Student: The target is an SH3 domain-containing protein from Streptomyces, possibly just one domain of it. The site mixes greasy side chains with polar groups and exposed backbone. How does a minibinder cover the former while giving the latter partners to replace water? Here are the sequences.

Target: MATAGALVLGGAVATASTASAAPNSKSCTSKPPAIDVHTYVETSNVKFRTGPSTKYTAKGLLTKGTKVYQPCQKGAWSYIKVTSGAHKGEKGWVAGQYLAIHMVLD

Starting binder, 72 residues: GVEIPSILLKKAGYTYKNIGGRIVWYPKGEFSPELDLKAMIRNLKKVKVKSKKLRRAKRRAIKFLEEMLANQ

Here is the predicted structure of the unmutated complex.
């Protein structure tokens, strides 16, 4: 029954092909103000998603005060890397309205 | 210049949109690209915050806006 080893390839390949891509910044279209590149979650229980819309699966919740790196945005959505707390090191997307930002007057 | 923390603006009844990389603040419920300085000063004066840091930021924001208004 040496052909049993060949069946391993089918299962592994199929499961690999169905794994969703890790969140990334490729769909970003704009940048936040420079002072807001390092910021924090301003409201409680913010959904942290695999992509830049509500149709993307929430991978967890970020608590108020969670620090993030925010290199870029797509419309109302911010691409982030979490830099503190339970999700530290994780990348994903949040609605930008839930991050601290500044109105800059000059 | 001055950087006004978003928590003060949100408590004052404002929200924002990012339009082509530019952050535009406007009153909730009605988008307007123009900033009404008198209205913003009035709305910020009504905001109550407990932290010393936010009270200082509120005072700086109002002072700067009042100076902008006076120089029109």
């Amino acid at each position: 029954m040496a052909t049993a080893g060949a069946l391993v390839l089918g299962g592994a390949v199929a499961t690999a092909s169905t794994a969703s891509a890790a969140p990334n910044s490729k769909s970003c279209t704009s940048k936040p103000p420079a002072i807001d590149v390092h910021t924090y979650v301003e409201t409680s229980n913010v959904k942290f998603r695999t992509g830049p819309s509500t149709k993307y699966t929430a991978k967890g919740l970020l608590t108020k005060g969670t620090k993030v790196y925010q290199p870029c945005q797509k419309g109302a959505w911010s691409y982030i890397k979490v830099t503190s707390g339970a999700h530290k090191g994780e990348k994903g997307w949040v609605a930008g309205q839930y991050l601290a930002i500044h109105m800059v007057l000059d | 210049g001055v950087e006004i923390p978003s928590i003060l603006l949100k408590k004052a009844g404002y929200t924002y949109k990012n339009i082509g990389g530019r952050i535009v603040w406007y009153p909730k419920g009605e988008f307007s690209p123009e900033l009404d300085l008198k209205a913003m000063i009035r709305n910020l004066k009504k905001v109550k915050v407990k932290s010393k840091k936010l009270r200082r930021a509120k005072r700086r924001a109002i002072k700067f806006l009042e100076e902008m208004l006076a120089n029109q």

Tutor: Bear in mind that every structure and outcome here is computed, with no experimental check. The starting binder pairs its first strand with the target's strand at M103 and L105. Its first helix meets target E42, its second and third strands lie near target I101, and its later helices cover target M103 and L105. Each step is compared with the reference, the best design so far.

Student: What does Y16V do, in the binder's second strand?

Tutor: It ranks higher and becomes the reference. The tyrosine hydrogen-bonded to the backbone of target G96 and lay against I101, whereas valine rests on Q97. Binder I23 gains contact with target A76, while binder I4 and N18 lose contacts. Valine suits strands, which may help, but the contacts don't clearly explain the gain.

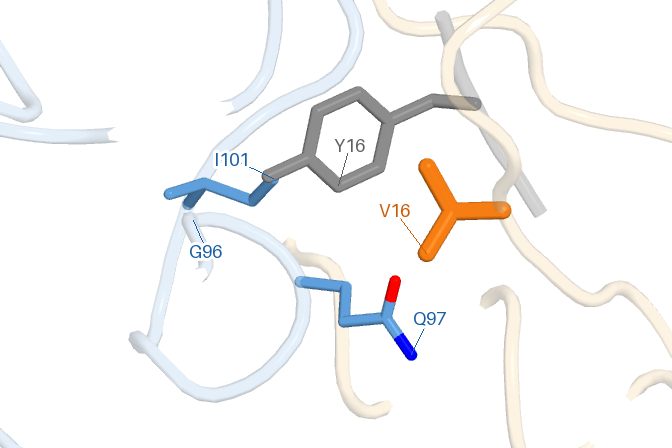
Y16V near target G96, Q97 and I101, with the old side chain gray, the new one orange and target residues blue. Only one of the repeated predictions is pictured each time, with dashes for its possible hydrogen bonds; the text follows the consensus of the predictions, so the two can differ.

Student: And K10N, in the first helix?

Tutor: Predicted affinity is far lower. Lysine formed a salt bridge with target E42 and a hydrogen bond to the Q97 backbone. Asparagine only grazes E42, and the binder settles differently. It is probably too short for those bonds, and it lacks the charge.

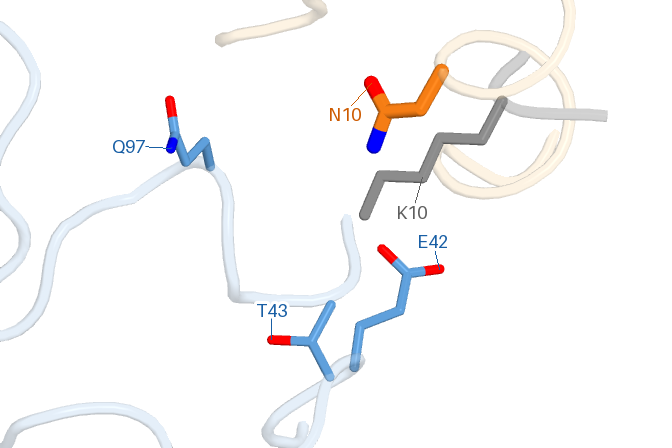
K10N with target E42, T43 and Q97.

Student: What about K10F?

Tutor: That also ranks far lower. Phenylalanine finds no lasting partner, and binder S6 loses its hydrogen bond to target E42. With both an amide and a ring faring badly, I infer that this spot needs a long, positive hydrogen-bond donor.

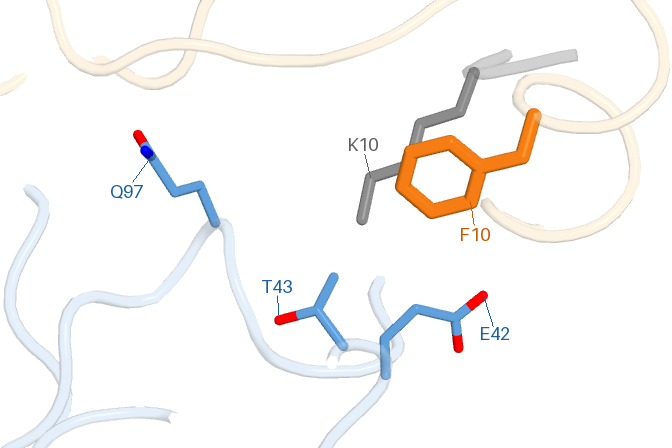
K10F beside target E42, T43 and Q97.

Student: How does I4E fare, in the first strand?

Tutor: It is predicted to impair binding severely. Isoleucine made a backbone hydrogen bond with target M103, and the variant cannot be placed reliably. Glutamate has the same backbone atoms, so the likely trouble is a charge beside the greasy M103 and L105, or a destabilized binder strand.

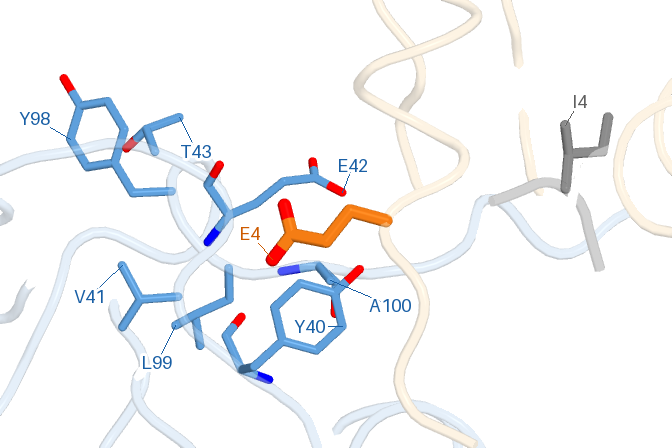
I4E laid onto the earlier design's pose, with target Y40 to T43 and Y98 to A100.

Student: Next door, what happens with P5S?

Tutor: The modelled interaction gets much weaker. Proline sat against target H102, while serine only brushes H102 and I101. Binder K10 also loses its bond to the target's Q97 backbone. Proline may supply both a contact surface and stiffness just before the helix.

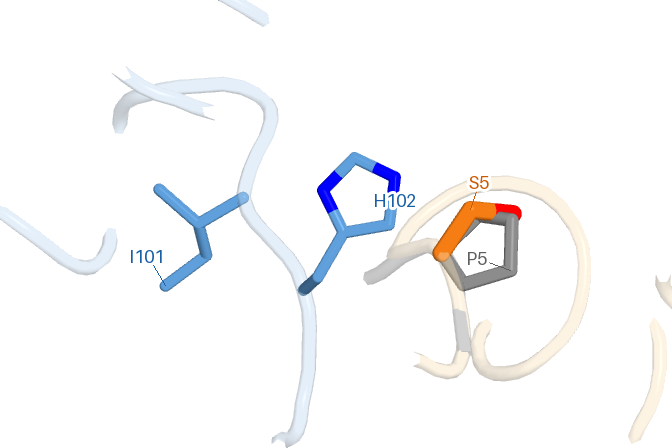
P5S with target I101 and H102.

Student: What about V16S+N18F, both in the second strand?

Tutor: The rank is essentially unchanged, so the reference stays. Valine's contact with target Q97 disappears with serine, while phenylalanine touches G75 as well as A76, which asparagine already met. A loss may offset a gain, but the two effects can't be separated.

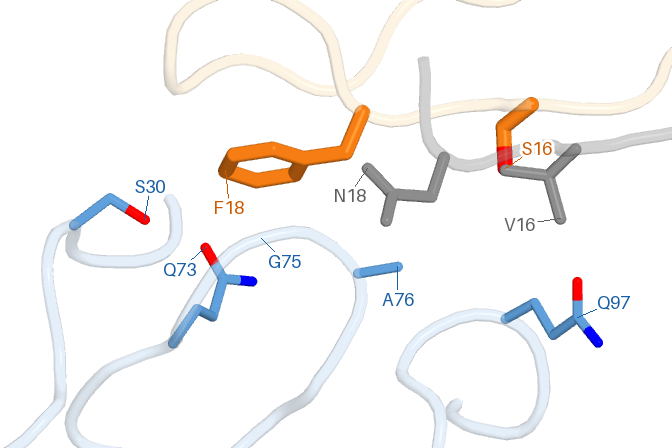
V16S+N18F among target S30, Q73, G75, A76 and Q97.

Student: And P5H?

Tutor: It ranks lower, though less drastically than P5S. Histidine keeps proline's contact with target H102. That might explain the milder loss, while the remaining cost could reflect the missing backbone constraint.

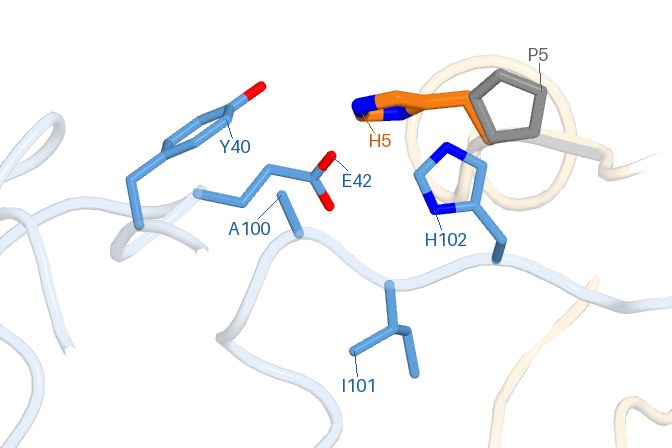
P5H near target Y40, E42, A100, I101 and H102.

Student: What does S6K do, at the start of the first helix?

Tutor: Predicted affinity drops sharply. Serine hydrogen-bonded to target E42 and to the I101 backbone, sitting close against that residue. With lysine, no trustworthy arrangement emerges. A positive charge near E42 sounds attractive, but there is probably no room for so long a side chain.

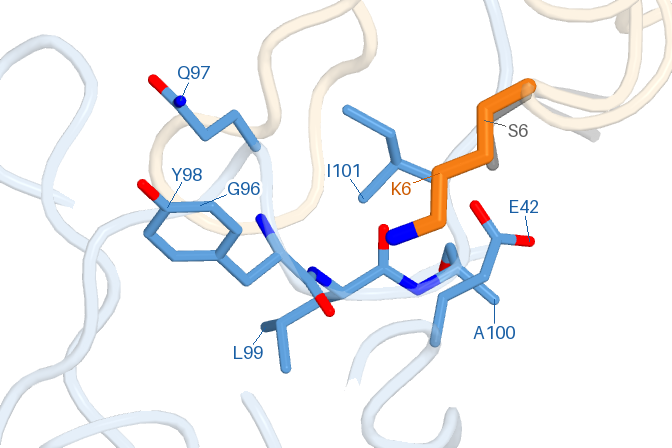
S6K laid onto the earlier design's pose, with target E42 and G96 to I101.

Student: And W25F, in the third strand?

Tutor: It ranks far lower. Tryptophan covered target I101 and M103, and the variant's placement is uncertain. Phenylalanine is still aromatic, but its smaller ring may be unable to span both residues or support the binder's own fold.

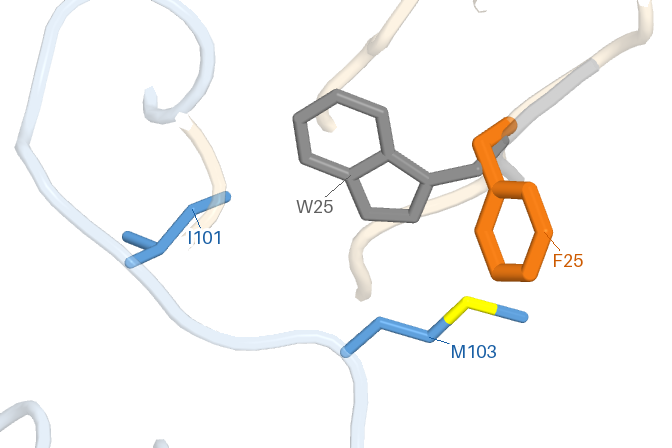
W25F laid onto the earlier design's pose, beside target I101 and M103.

Student: How about L9Q, in the first helix?

Tutor: This is predicted to impair binding greatly. Leucine lay against target M103, and with glutamine the complex has no dependable geometry. Binder W25, L35 and M40 also surround that methionine, so an amide would probably be buried without hydrogen-bond partners.

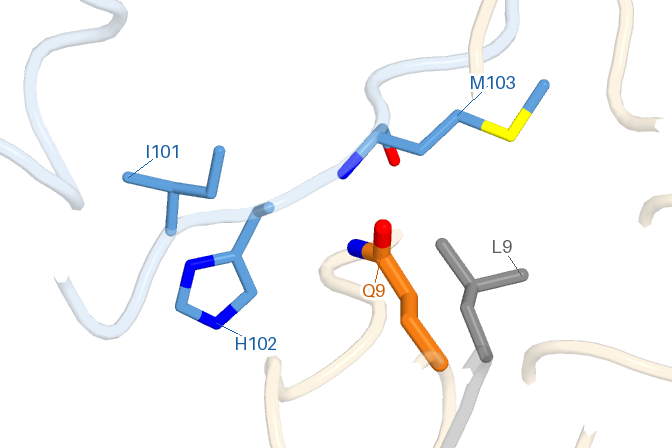
L9Q laid onto the earlier design's pose, with target I101, H102 and M103.

Student: What comes of T15I+V16Y, in the second strand?

Tutor: The modelled interaction gets stronger, and both mutations enter the reference. Threonine had no stable contact, and isoleucine just skims target Q97. Where valine met Q97, the restored tyrosine hydrogen-bonds to Q73 and lies against G96 and I101. Binder I4 regains target M103 and L105, and binder N18 bonds to target S30. This design differs from the start only by T15I, which suggests that isoleucine helps, perhaps by steadying the strand.

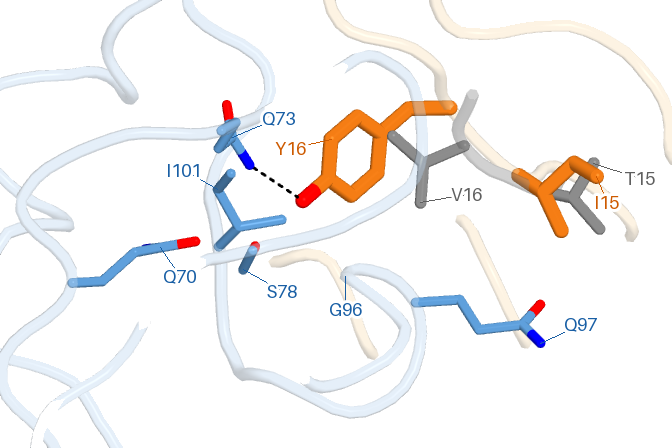
T15I+V16Y with the old binder laid onto the new pose, near target Q73, G96, Q97 and I101.

Student: What does I15S do to that design?

Tutor: Predicted affinity is lower. Serine grazes target Q97 much as isoleucine did, so contacts don't explain the loss. A bulky, nonpolar side chain may hold the binder's strand in shape better than either serine or threonine.

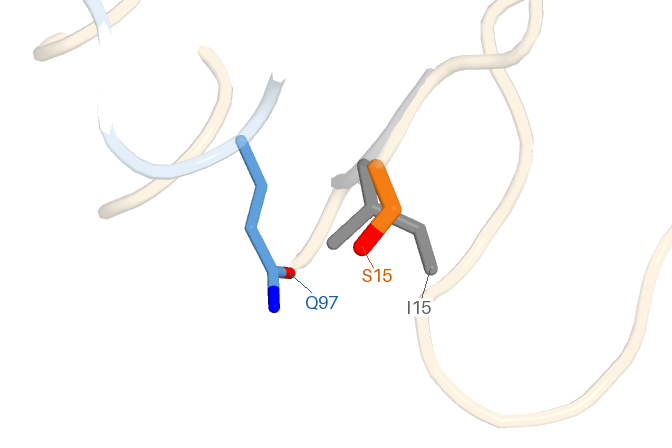
I15S next to target Q97.

Student: And N18R, further along the strand?

Tutor: It ranks lower. Asparagine hydrogen-bonded to target S30 and Q73 and to the backbone of K31 and G75. Arginine still bonds to G75 and reaches A76 and S78, but gives up the other bonds, and binder Y16 loses its bond to target Q73. The compact amide seems to fit this polar network better.

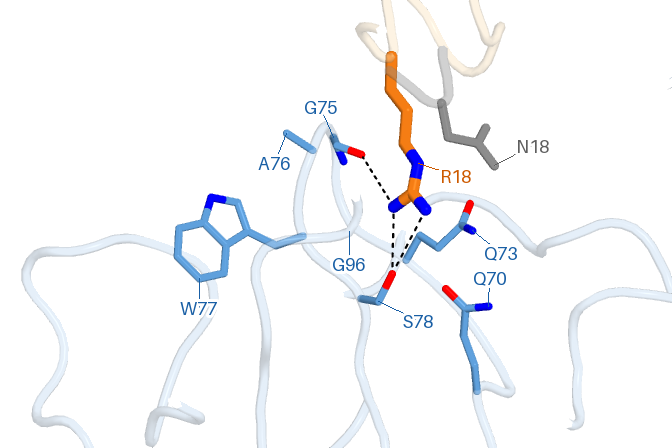
N18R with target Q73, G75, A76 and S78.

Student: What about I4L+K10A, in the first strand and helix?

Tutor: The modelled interaction gets far weaker. Leucine keeps isoleucine's contacts with target M103 but loses L105. Alanine drops lysine's salt bridge to target E42 and its bonds to the Q97 and L99 backbone. Binder L35 and M68 also lose contact with the target. The earlier lysine replacements make K10A a suspect, but I4L's share is unknown.

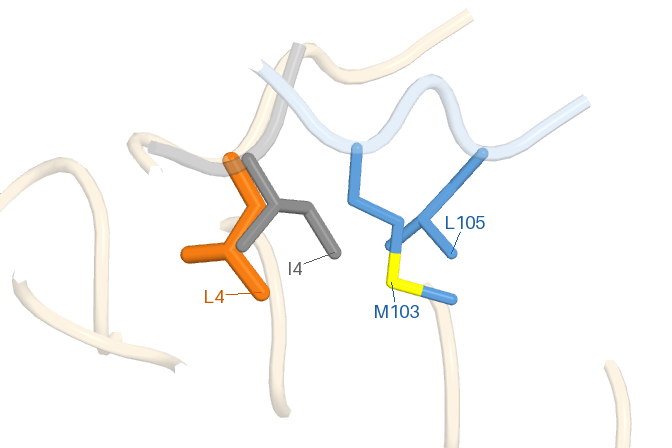
I4L with target M103 and L105.

Student: How does G21N fare, in the loop between the second and third strands?

Tutor: It is predicted to improve binding and is carried forward. Glycine brushed target S30, and asparagine brushes T29 too. Binder K17 now meets target A76, and binder N18 engages G75 more closely while losing its K31 bond. Asparagine suits tight turns, so the benefit may come from repositioning its neighbours.

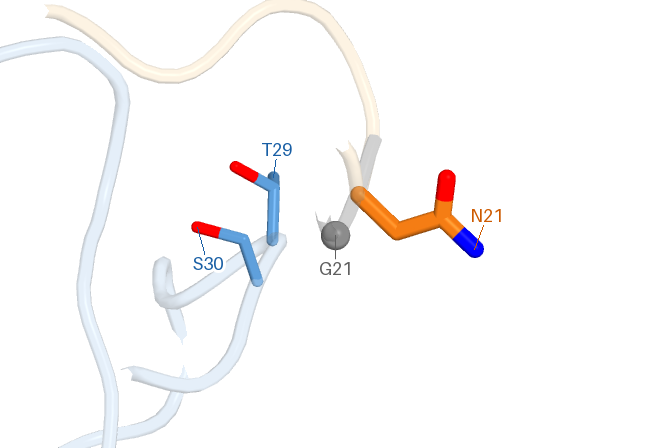
G21N near target T29 and S30.

Student: And I7L+L9Y, in the first helix?

Tutor: The pair ranks far lower. Position 7 only grazes target E42 with either side chain. Tyrosine extends leucine's M103 contact to I101 and H102, but binder K10, K17 and N18 lose contacts with target Q97, A76 and S30, respectively. The larger ring may disturb the fit, although neither mutation is tested alone.

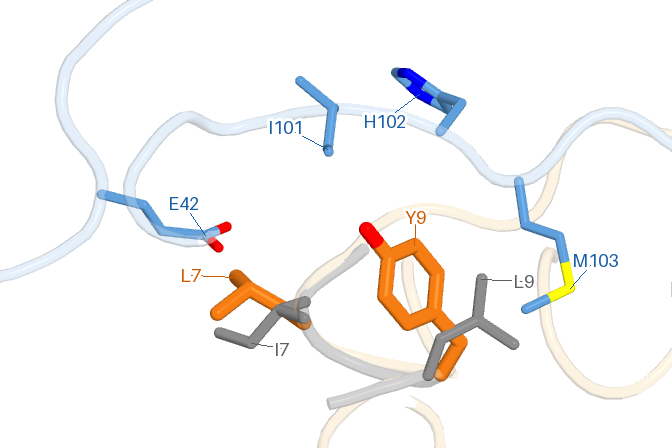
I7L+L9Y with target E42, I101, H102 and M103.

Student: What does W25R do, in the third strand?

Tutor: Predicted affinity is much lower. Arginine keeps neither of tryptophan's contacts, with target I101 and M103. The binder moves, and its Y16 loses the bond to target Q73. Together with W25F, this suggests a need for a broad, largely nonpolar ring.

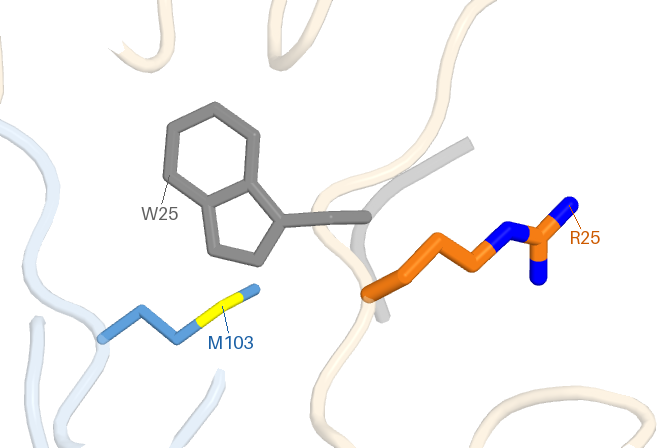
W25R with the old binder laid onto the new pose, beside target M103.

Student: And E3L, in the first strand?

Tutor: It ranks lower. Glutamate lay against target H102. Leucine keeps that contact and adds V104, while binder I4 regains target L105. These contacts don't explain the loss, though glutamate may suit a partly exposed position beside histidine.

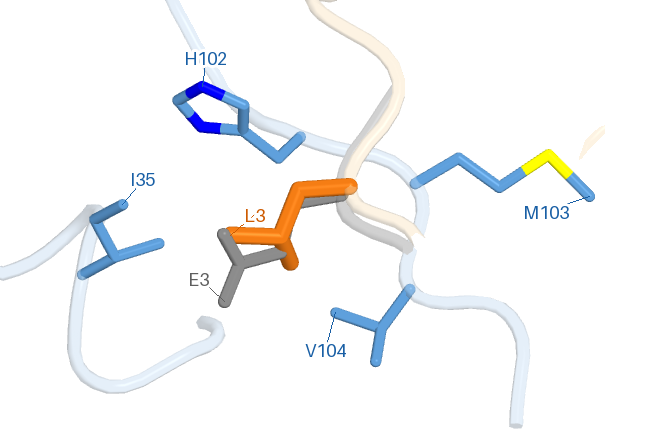
E3L with target I35, H102, M103 and V104.

Student: Which design is best overall?

Tutor: The one with T15I+G21N, with Y16 back as it began. It ranks far higher than the start, and its interface is predicted with confidence.

Final binder: GVEIPSILLKKAGYIYKNIGNRIVWYPKGEFSPELDLKAMIRNLKKVKVKSKKLRRAKRRAIKFLEEMLANQ

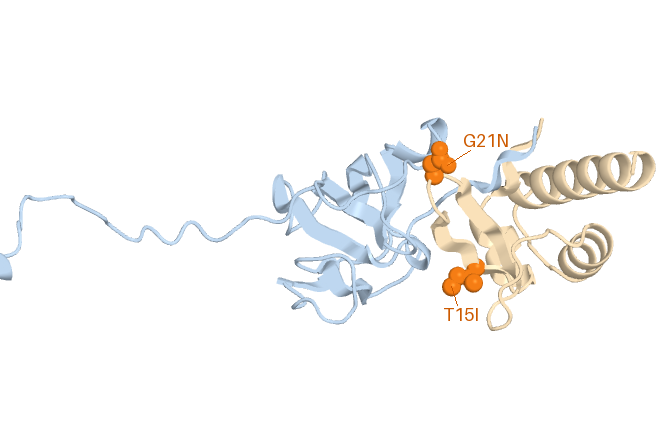
The final complex, with the target pale blue, the binder pale orange and the side chains that differ from the start as orange spheres.

Student: So what does this target want from a binder?

Tutor: The predictions favor backbone pairing with target I101, M103 and L105, surrounded by well-fitted nonpolar side chains. Binder I4, L9 and W25 cover target M103, with W25 also reaching I101. Binder V2, L35, M40, F64, L65 and M68 complete the cover over M103 and L105, though they remain untested.

At target E42, the predictions favor a small serine at binder position 6 and a long, positive lysine at 10. Around target S30, Q73 and G75, they prefer asparagine to arginine at binder position 18. Binder position 16 accepts tyrosine or valine, while P5, I15 and N21 probably help by shaping the backbone.

They disfavor charge at binder positions 4 and 25, an amide at 9, a long side chain at 6, a smaller ring at 25, and giving up E3, P5 or K10. Extra contacts alone do not ensure higher predicted affinity.